Fitting a helical minibinder to a Uri superfamily endonuclease

Covering an oily protein surface releases water, but side chains must fit without crowding, and buried polar groups need partners. This is the problem posed by the Uri superfamily endonuclease of Salisediminibacterium halotolerans, where strands, a helix and loops present both hydrophobic and polar groups to a 66-residue, three-helix binder. Nothing here is measured: all structures and binding effects are computational predictions.

Target sequence: MEQANSTLYVVWLYVSQEKQITIGKKGTFSFPKGHYLYIGSAKRGLSQRLQRHYRLNKKKRWHIDYFRENASWRHSWVFQEASGECALQKYTADLLKGEYPVPSLGSSDCRCPAHLIKVPEMSKTKGDLLSRFWHENTFT

Starting binder: QSLEEEFREALRRYLRIHRENPDSEEALESFMEFIFFALAFAAWLDRQGNPERADEIKEEVRRLIQ

This is the structural model for those sequences.
């Protein structure tokens, strides 16, 4: 009876040119060109939740919906047994030097600055991927 | 598949793609996937009471980014 459903997800979105987007009643915000990450969770119906995020033709219910219709979908990921939405958001923003175009978007029930993160352009890896640490984690 | 197994598979996939075609969109996508699985696994480790292992993973990922 092991649960196979992940409770945490990341959606990777792209804005192809700078846009001003009105986010419900929060106001109008500037969204620079580039990559955005939205981090969320669901206890049940994760597939339906992600399909709803992907779908453009829908009645807007969440603040993310206003941003979604103005961005391109790149990827999404789900994570089994991941009950650390705020931890993942914090780790990701810290690591990627993320910024928050809309304060509190998706985080009204937690202390996170927001769950929509603008990330800067990233170079691919520059590190030593064959270090002993990575070797032990790939060849065991 | 456990979160640890997914992390290890994402790392192996990234390493393979990076070796073959490091400047491709596929390399960027697999790198992002590896980062998220690594951070999700670290978050899970921390919640399970293993913050030292979680910190090791986060620091190693940071070295790859810098």
């Amino acid at each position: 009876m092991e649960q196979a459903n992940s409770t945490l997800y990341v959606v990777w979105l792209y804005v192809s040119q700078e846009k001003q987007i009105t986010i419900g009643k929060k106001g109008t915000f500037s969204f620079p060109k580039g990559h955005y990450l939205y981090i969320g969770s669901a206890k049940r119906g994760l597939s339906q939740r992600l399909q709803r995020h992907y779908r453009l033709n829908k009645k807007k219910r969440w603040h993310i919906d206003y941003f979604r219709e103005n961005a391109s979908w790149r990827h999404s990921w789900v994570f089994q047994e991941a009950s650390g939405e705020c931890a993942l958001q914090k780790y990701t923003a810290d690591l990627l030097k993320g910024e928050y175009p809309v304060p509190s978007l998706g985080s009204s029930d937690c202390r996170c600055p927001a769950h929509l993160i603008k990330v800067p352009e990233m170079s691919k890896t520059k590190g030593d991927l064959l270090s002993r640490f990575w070797h032990e984690n790939t060849f065991t | 598949q456990s979160l640890e197994e997914e992390f290890r598979e994402a790392l192996r996939r990234y390493l393979r793609i990076h070796r073959e075609n490091p400047d491709s969109e596929e390399a960027l996508e697999s790198f992002m996937e590896f980062i998220f699985f690594a951070l999700a696994f670290a978050a899970w480790l921390d919640r399970q009471g293993n913050p030292e292992r979680a910190d090791e993973i986060k620091e190693e990922v940071r070295r790859l980014i810098q």

Each variant makes one replacement in the baseline, the best binder so far.

Problem: Binder Phe37 rests against target Phe79. Does F37Y hurt or help binding?

Solution: It is predicted to hurt greatly. Tyr37 keeps that contact and hydrogen-bonds to the backbone of target Val78, but hydrogen bonds to target Trp77 and Ser83 disappear elsewhere. Accommodating the hydroxyl may cost more than it returns.

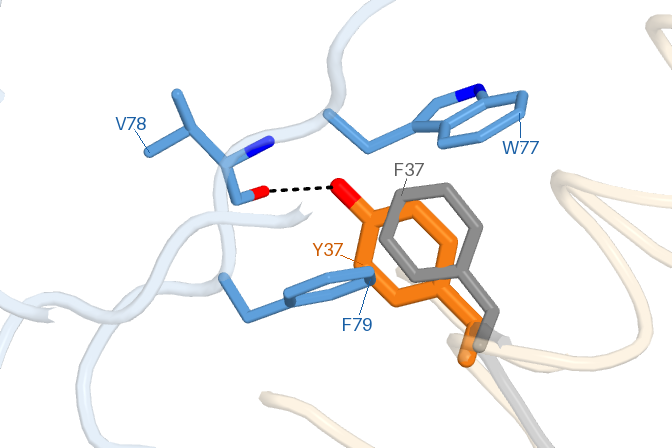
F37Y beside target Trp77, Val78 and Phe79, with the old side chain gray, the new orange and target residues blue. In every panel, a dashed line is a polar contact in that particular model; only those that persist from model to model count as bonds in the text.

Problem: Binder Lys58, in the third helix, lies against target Tyr91. What is the consequence of K58I?

Solution: Reduced binding, the model says. Ile58 still meets Tyr91, but the binder moves, and its Phe7 and Leu11 leave target Trp134. A flexible lysine may suit this ring better than a branched chain.

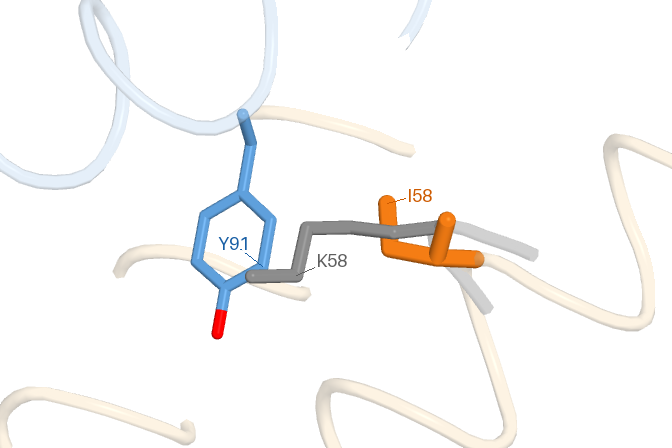
K58I by target Tyr91, the old binder superposed on the new pose.

Problem: Binder Tyr14, in the first helix, touches target Leu129. Is Y14N a downgrade?

Solution: Yes, a large predicted downgrade. Asn14 finds no lasting partner and the binder repositions, probably because a short amide cannot replace the ring's broad surface.

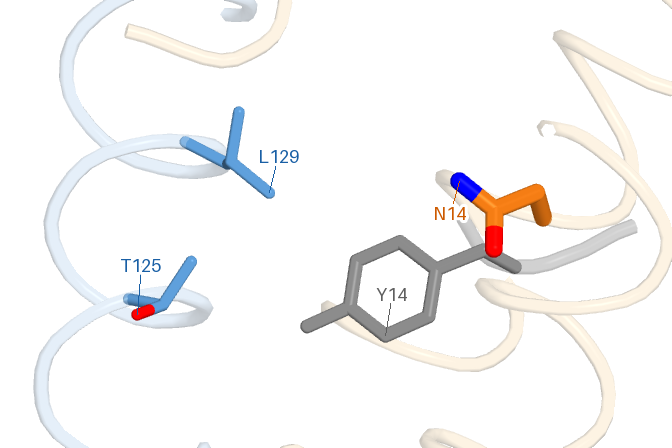
Y14N with target Thr125 and Leu129.

Problem: Binder Leu64 touches target Gly127, Leu129 and Trp134, and forms a backbone hydrogen bond with target Lys126. How well does the binder bind after L64I?

Solution: Better than before, by prediction, so L64I enters the baseline. Ile64 has no persistent target contact. The binder resettles, losing contacts with target Trp134 while its Ile35 reaches target Leu95. The new seating may be responsible, though K58I brings similar changes without benefit, so contacts alone cannot explain the gain.

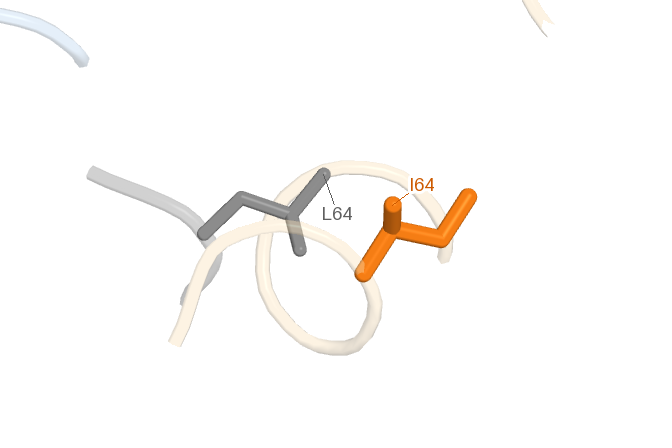
L64I, the old binder superposed on the new pose, with no target residue near enough to draw.

Problem: Binder Phe36, in the middle helix, contacts target Val10, Leu37, Trp77 and Phe79. Could F36L boost affinity?

Solution: Yes, it is predicted to, and F36L joins L64I in the baseline. Leu36 keeps all these partners except Leu37 as the binder adjusts. A smaller hydrophobic group may let the helix sit more comfortably against the strands.

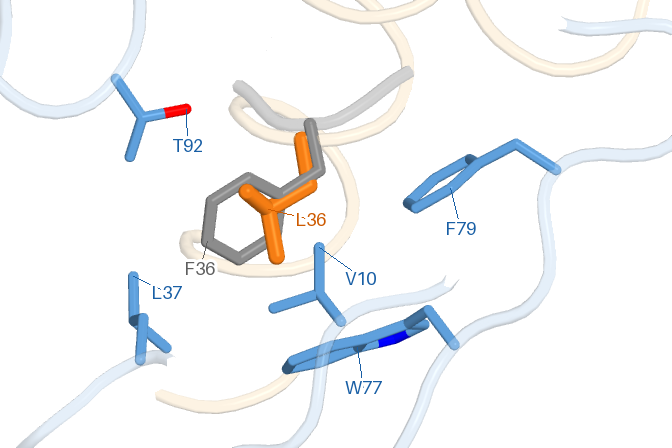
F36L among target Val10, Leu37, Trp77, Phe79 and Thr92.

Problem: Binder Ile35 leans on target Leu95. Does I35L help or hurt?

Solution: It hurts badly in the prediction. Leu35 still touches Leu95, so the contacts offer no explanation. Moving the branch farther from the backbone may spoil the fit.

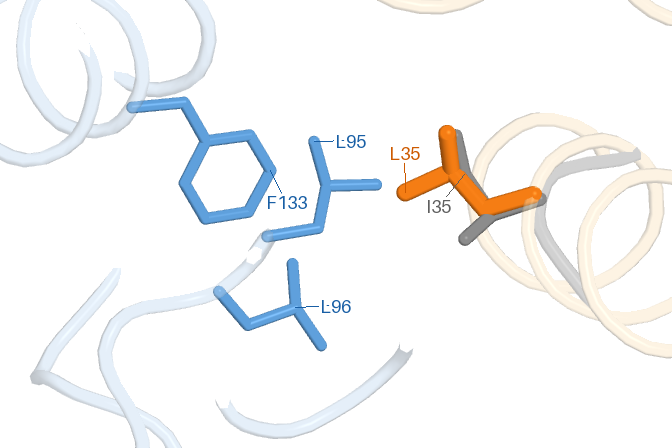
I35L near target Leu95, Leu96 and Phe133.

Problem: Binder Gln66, the terminal residue, has no stable target contact. What does Q66K do to binding?

Solution: Computed binding is essentially unaltered, and the baseline stays. Lys66 also lacks a partner, so its charge presumably faces water.

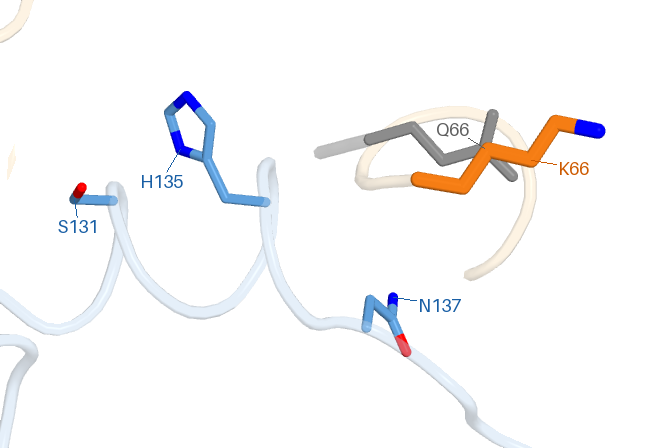
Q66K with target Ser131, His135 and Asn137.

Problem: Binder Ile35 contacts target Leu95. Should I35V count as a downgrade?

Solution: No, the model makes it a lateral move, which is not kept. Val35 retains Leu95, and binder Phe31 reaches target Leu96. Valine, unlike leucine, shares isoleucine's branch at the beta carbon, which may be what matters here.

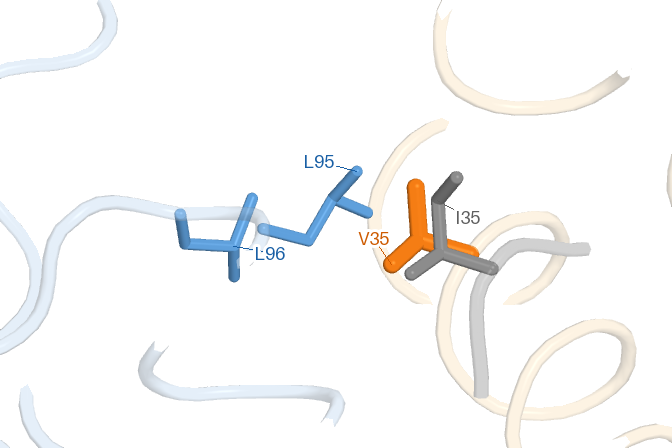
I35V beside target Leu95 and Leu96.

Problem: Binder Ala42 sits against target Tyr91. How does binding fare after A42I?

Solution: It is expected to be much weaker. Ile42 still touches Tyr91, but the binder shifts and its Ala43 loses target Ala87. Despite new hydrogen bonds elsewhere, the extra bulk probably disrupts a close fit.

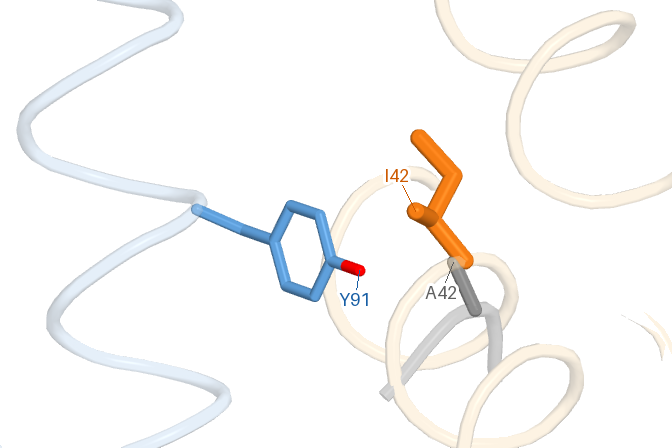
A42I against target Tyr91.

Problem: Binder Ala43 nestles among target Ala87, Leu88 and Tyr91. Could A43S strengthen binding?

Solution: No, predicted binding falls sharply. Ser43 keeps only Tyr91, and binder Val61 and Ile65 lose target Leu95. A hydroxyl seems poorly suited to this nonpolar niche.

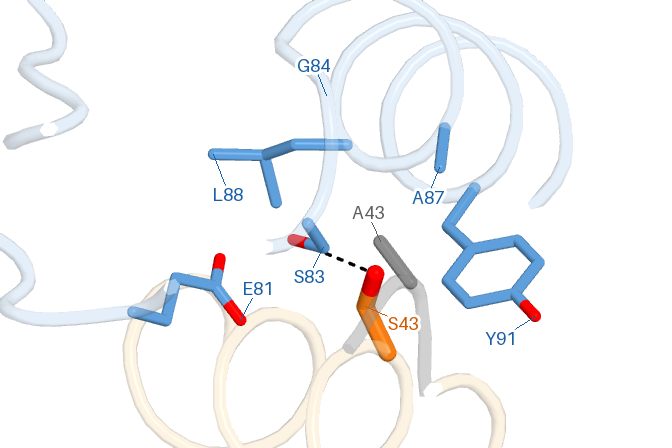
A43S with target Glu81, Ser83, Gly84, Ala87, Leu88 and Tyr91.

Problem: Binder Arg47 hydrogen-bonds to target Gln3 and touches target Ser83. Does R47K hurt or help?

Solution: Neither, by computation, so arginine stays. The binder shifts, and Lys47 keeps Ser83 but loses the hydrogen bond, which suggests that this bond contributes little.

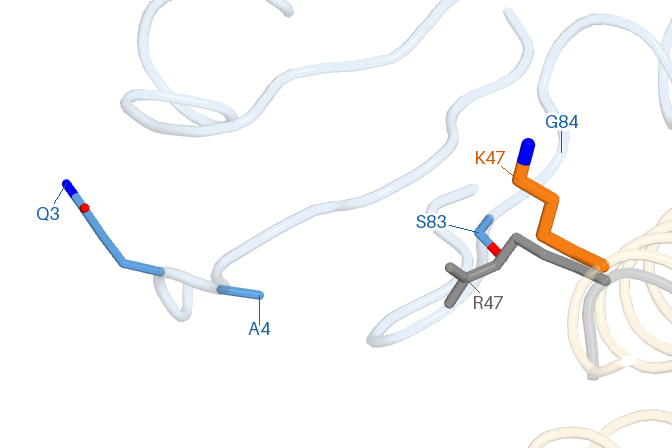
R47K near target Gln3, Ala4, Ser83 and Gly84.

Problem: Binder Asp23, in a loop, only grazes target Lys124 and Thr125. What follows from D23V?

Solution: Predicted binding is about level, and the baseline stands. In an altered pose, Val23 meets target Glu136 and binder Leu28 meets target Trp134. These peripheral contacts apparently add little.

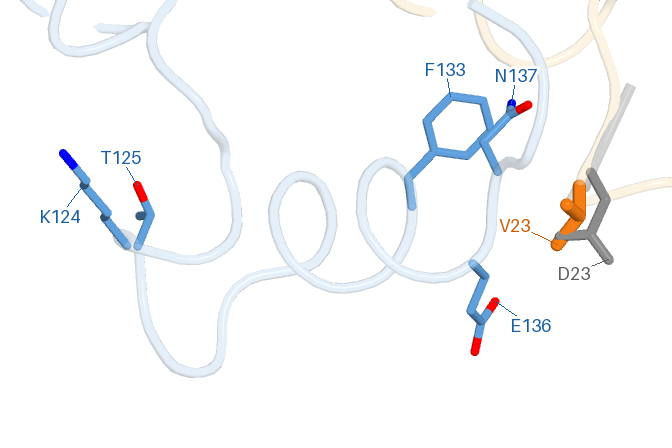
D23V with target Lys124, Thr125, Phe133, Glu136 and Asn137.

Problem: Binder Val61 touches target Leu95. Is V61W a step down from the baseline?

Solution: Yes, a steep one in the model. Trp61 keeps Leu95 and adds target Phe133, but the binder is displaced. The large ring probably forces a poorer overall fit.

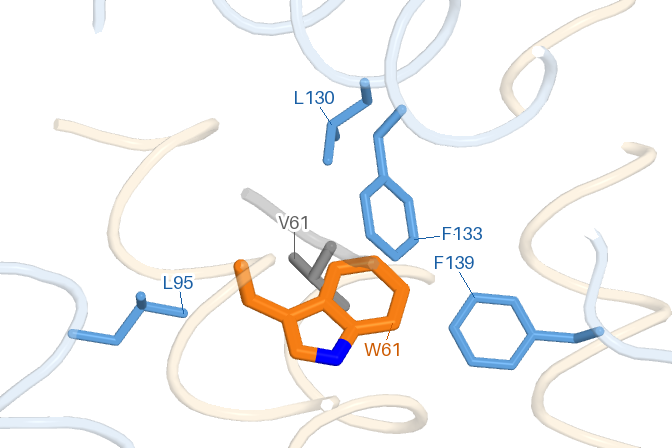
V61W with target Leu95, Leu130, Phe133 and Phe139, the old binder superposed on the new pose.

Problem: Binder Val61 rests on target Leu95. How well does the V61T variant bind?

Solution: About as well as before, by prediction, so valine remains. Thr61 just brushes Leu95, while binder Phe31 and Ile35 reach target Leu96 in a changed pose. With tryptophan, this suggests that size matters more here than polarity.

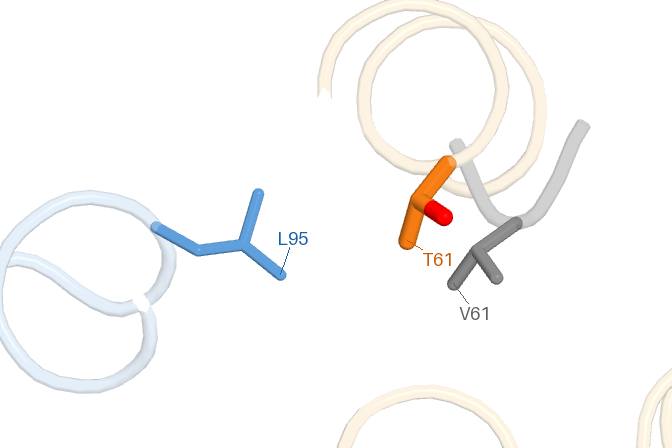
V61T beside target Leu95.

Problem: Binder Lys58 lies along target Tyr91. Could K58R improve affinity?

Solution: No, a large loss is predicted. Arg58 keeps Tyr91 and binder Arg62 gains a salt bridge to target Asp94, but binder Ile35, Ala42 and Ala43 each lose a contact with the target helix. Since isoleucine also falls short, lysine's slender shape may matter beyond its charge.

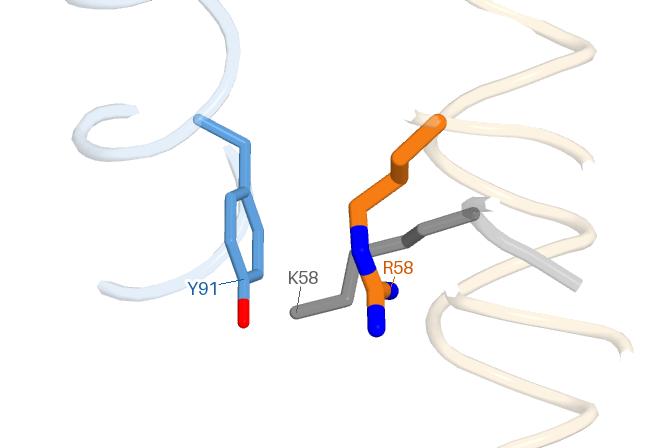
K58R against target Tyr91.

Problem: Binder Ala42 abuts target Tyr91. Does A42V help or hurt?

Solution: It is modelled to hurt considerably. Val42 holds no consistent target contact, the binder moves, and its Val61 leaves target Leu95. As with isoleucine, a branched chain seems too bulky here, and beta branching also tends to disfavor helices.

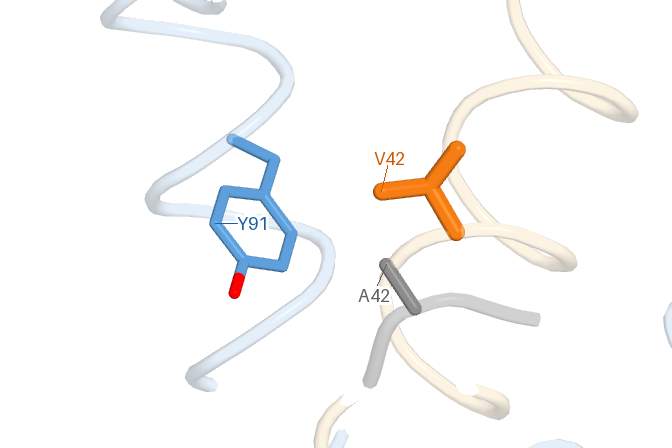
A42V near target Tyr91.

Problem: Binder Leu36 contacts target Val10, Trp77 and Phe79. What is the effect of L36R?

Solution: Greatly reduced predicted binding. The model cannot place this variant reliably, so its contacts are unknown. Burying a charge where phenylalanine and leucine both find hydrophobic partners is the likely difficulty.

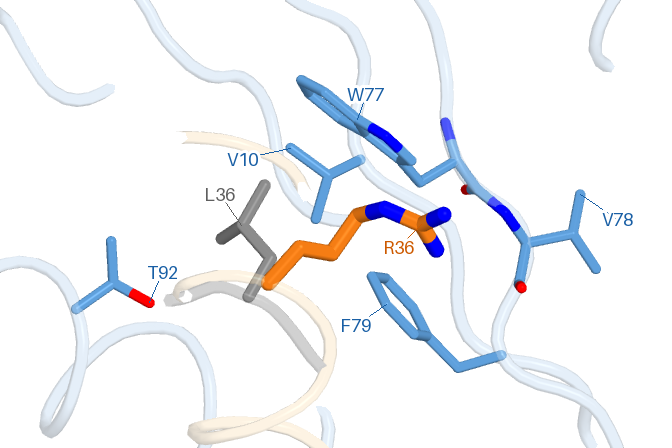
L36R laid onto the earlier design's pose, with target Val10, Trp77, Val78, Phe79 and Thr92.

Problem: Binder Leu39 touches target Tyr91, Thr92 and Leu95. Is L39V a downgrade?

Solution: Yes, a major one by prediction. Val39 keeps Tyr91 and Thr92 but trades Leu95 for target Leu88 as the binder shifts. Leucine's longer reach probably helps hold the two helices in register.

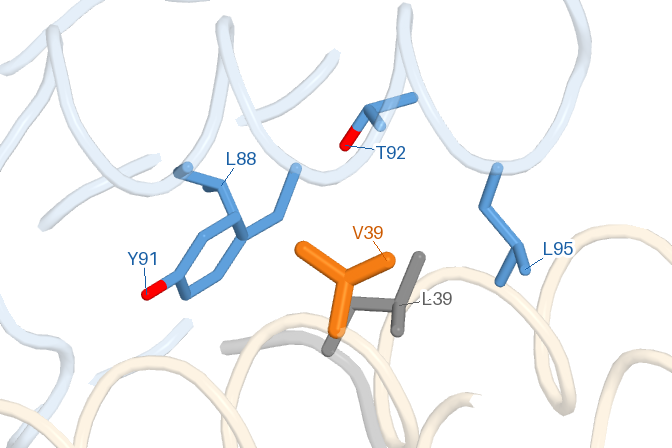
L39V among target Leu88, Tyr91, Thr92 and Leu95.

The best design carries L64I and F36L. It is predicted to bind far better than the starting binder, with a confidently modelled interface.

Final binder: QSLEEEFREALRRYLRIHRENPDSEEALESFMEFILFALAFAAWLDRQGNPERADEIKEEVRRIIQ

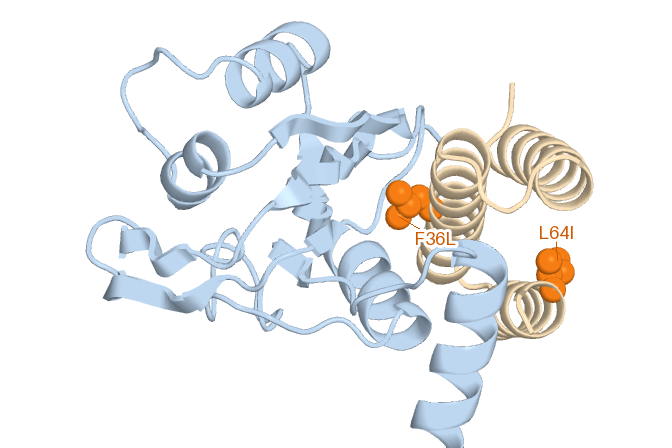
The final complex, target pale blue and binder pale orange, with side chains that differ from the start as orange spheres.

The predictions favor an interface carried by the binder's middle helix. Against the target's strands, binder Leu36 meets Val10, Trp77 and Phe79, and a moderate hydrophobic side chain does best there. Binder Phe37 also covers target Phe79 and is better without a hydroxyl. Binder Leu28, Glu29, Met32 and Glu33 cover target Trp12 and Trp77, and binder Glu25 pairs with target Arg74, although these positions go untested.

Against the target helix bearing Tyr91 and Leu95, the predictions favor a beta-branched hydrophobic residue at binder position 35, leucine at 39, alanine at 42 and 43, lysine at 58 and a compact side chain at 61. Away from direct contact, isoleucine is preferred to leucine at 64, while 23, 47 and 66 tolerate the replacements tried. The changes to avoid are charge at 36, hydroxyls at 37 and 43, bulk at 42 and 61, and shortening at 39 or, as tested in the starting binder, 14. In these models, an extra contact or hydrogen bond is no substitute for a close overall fit.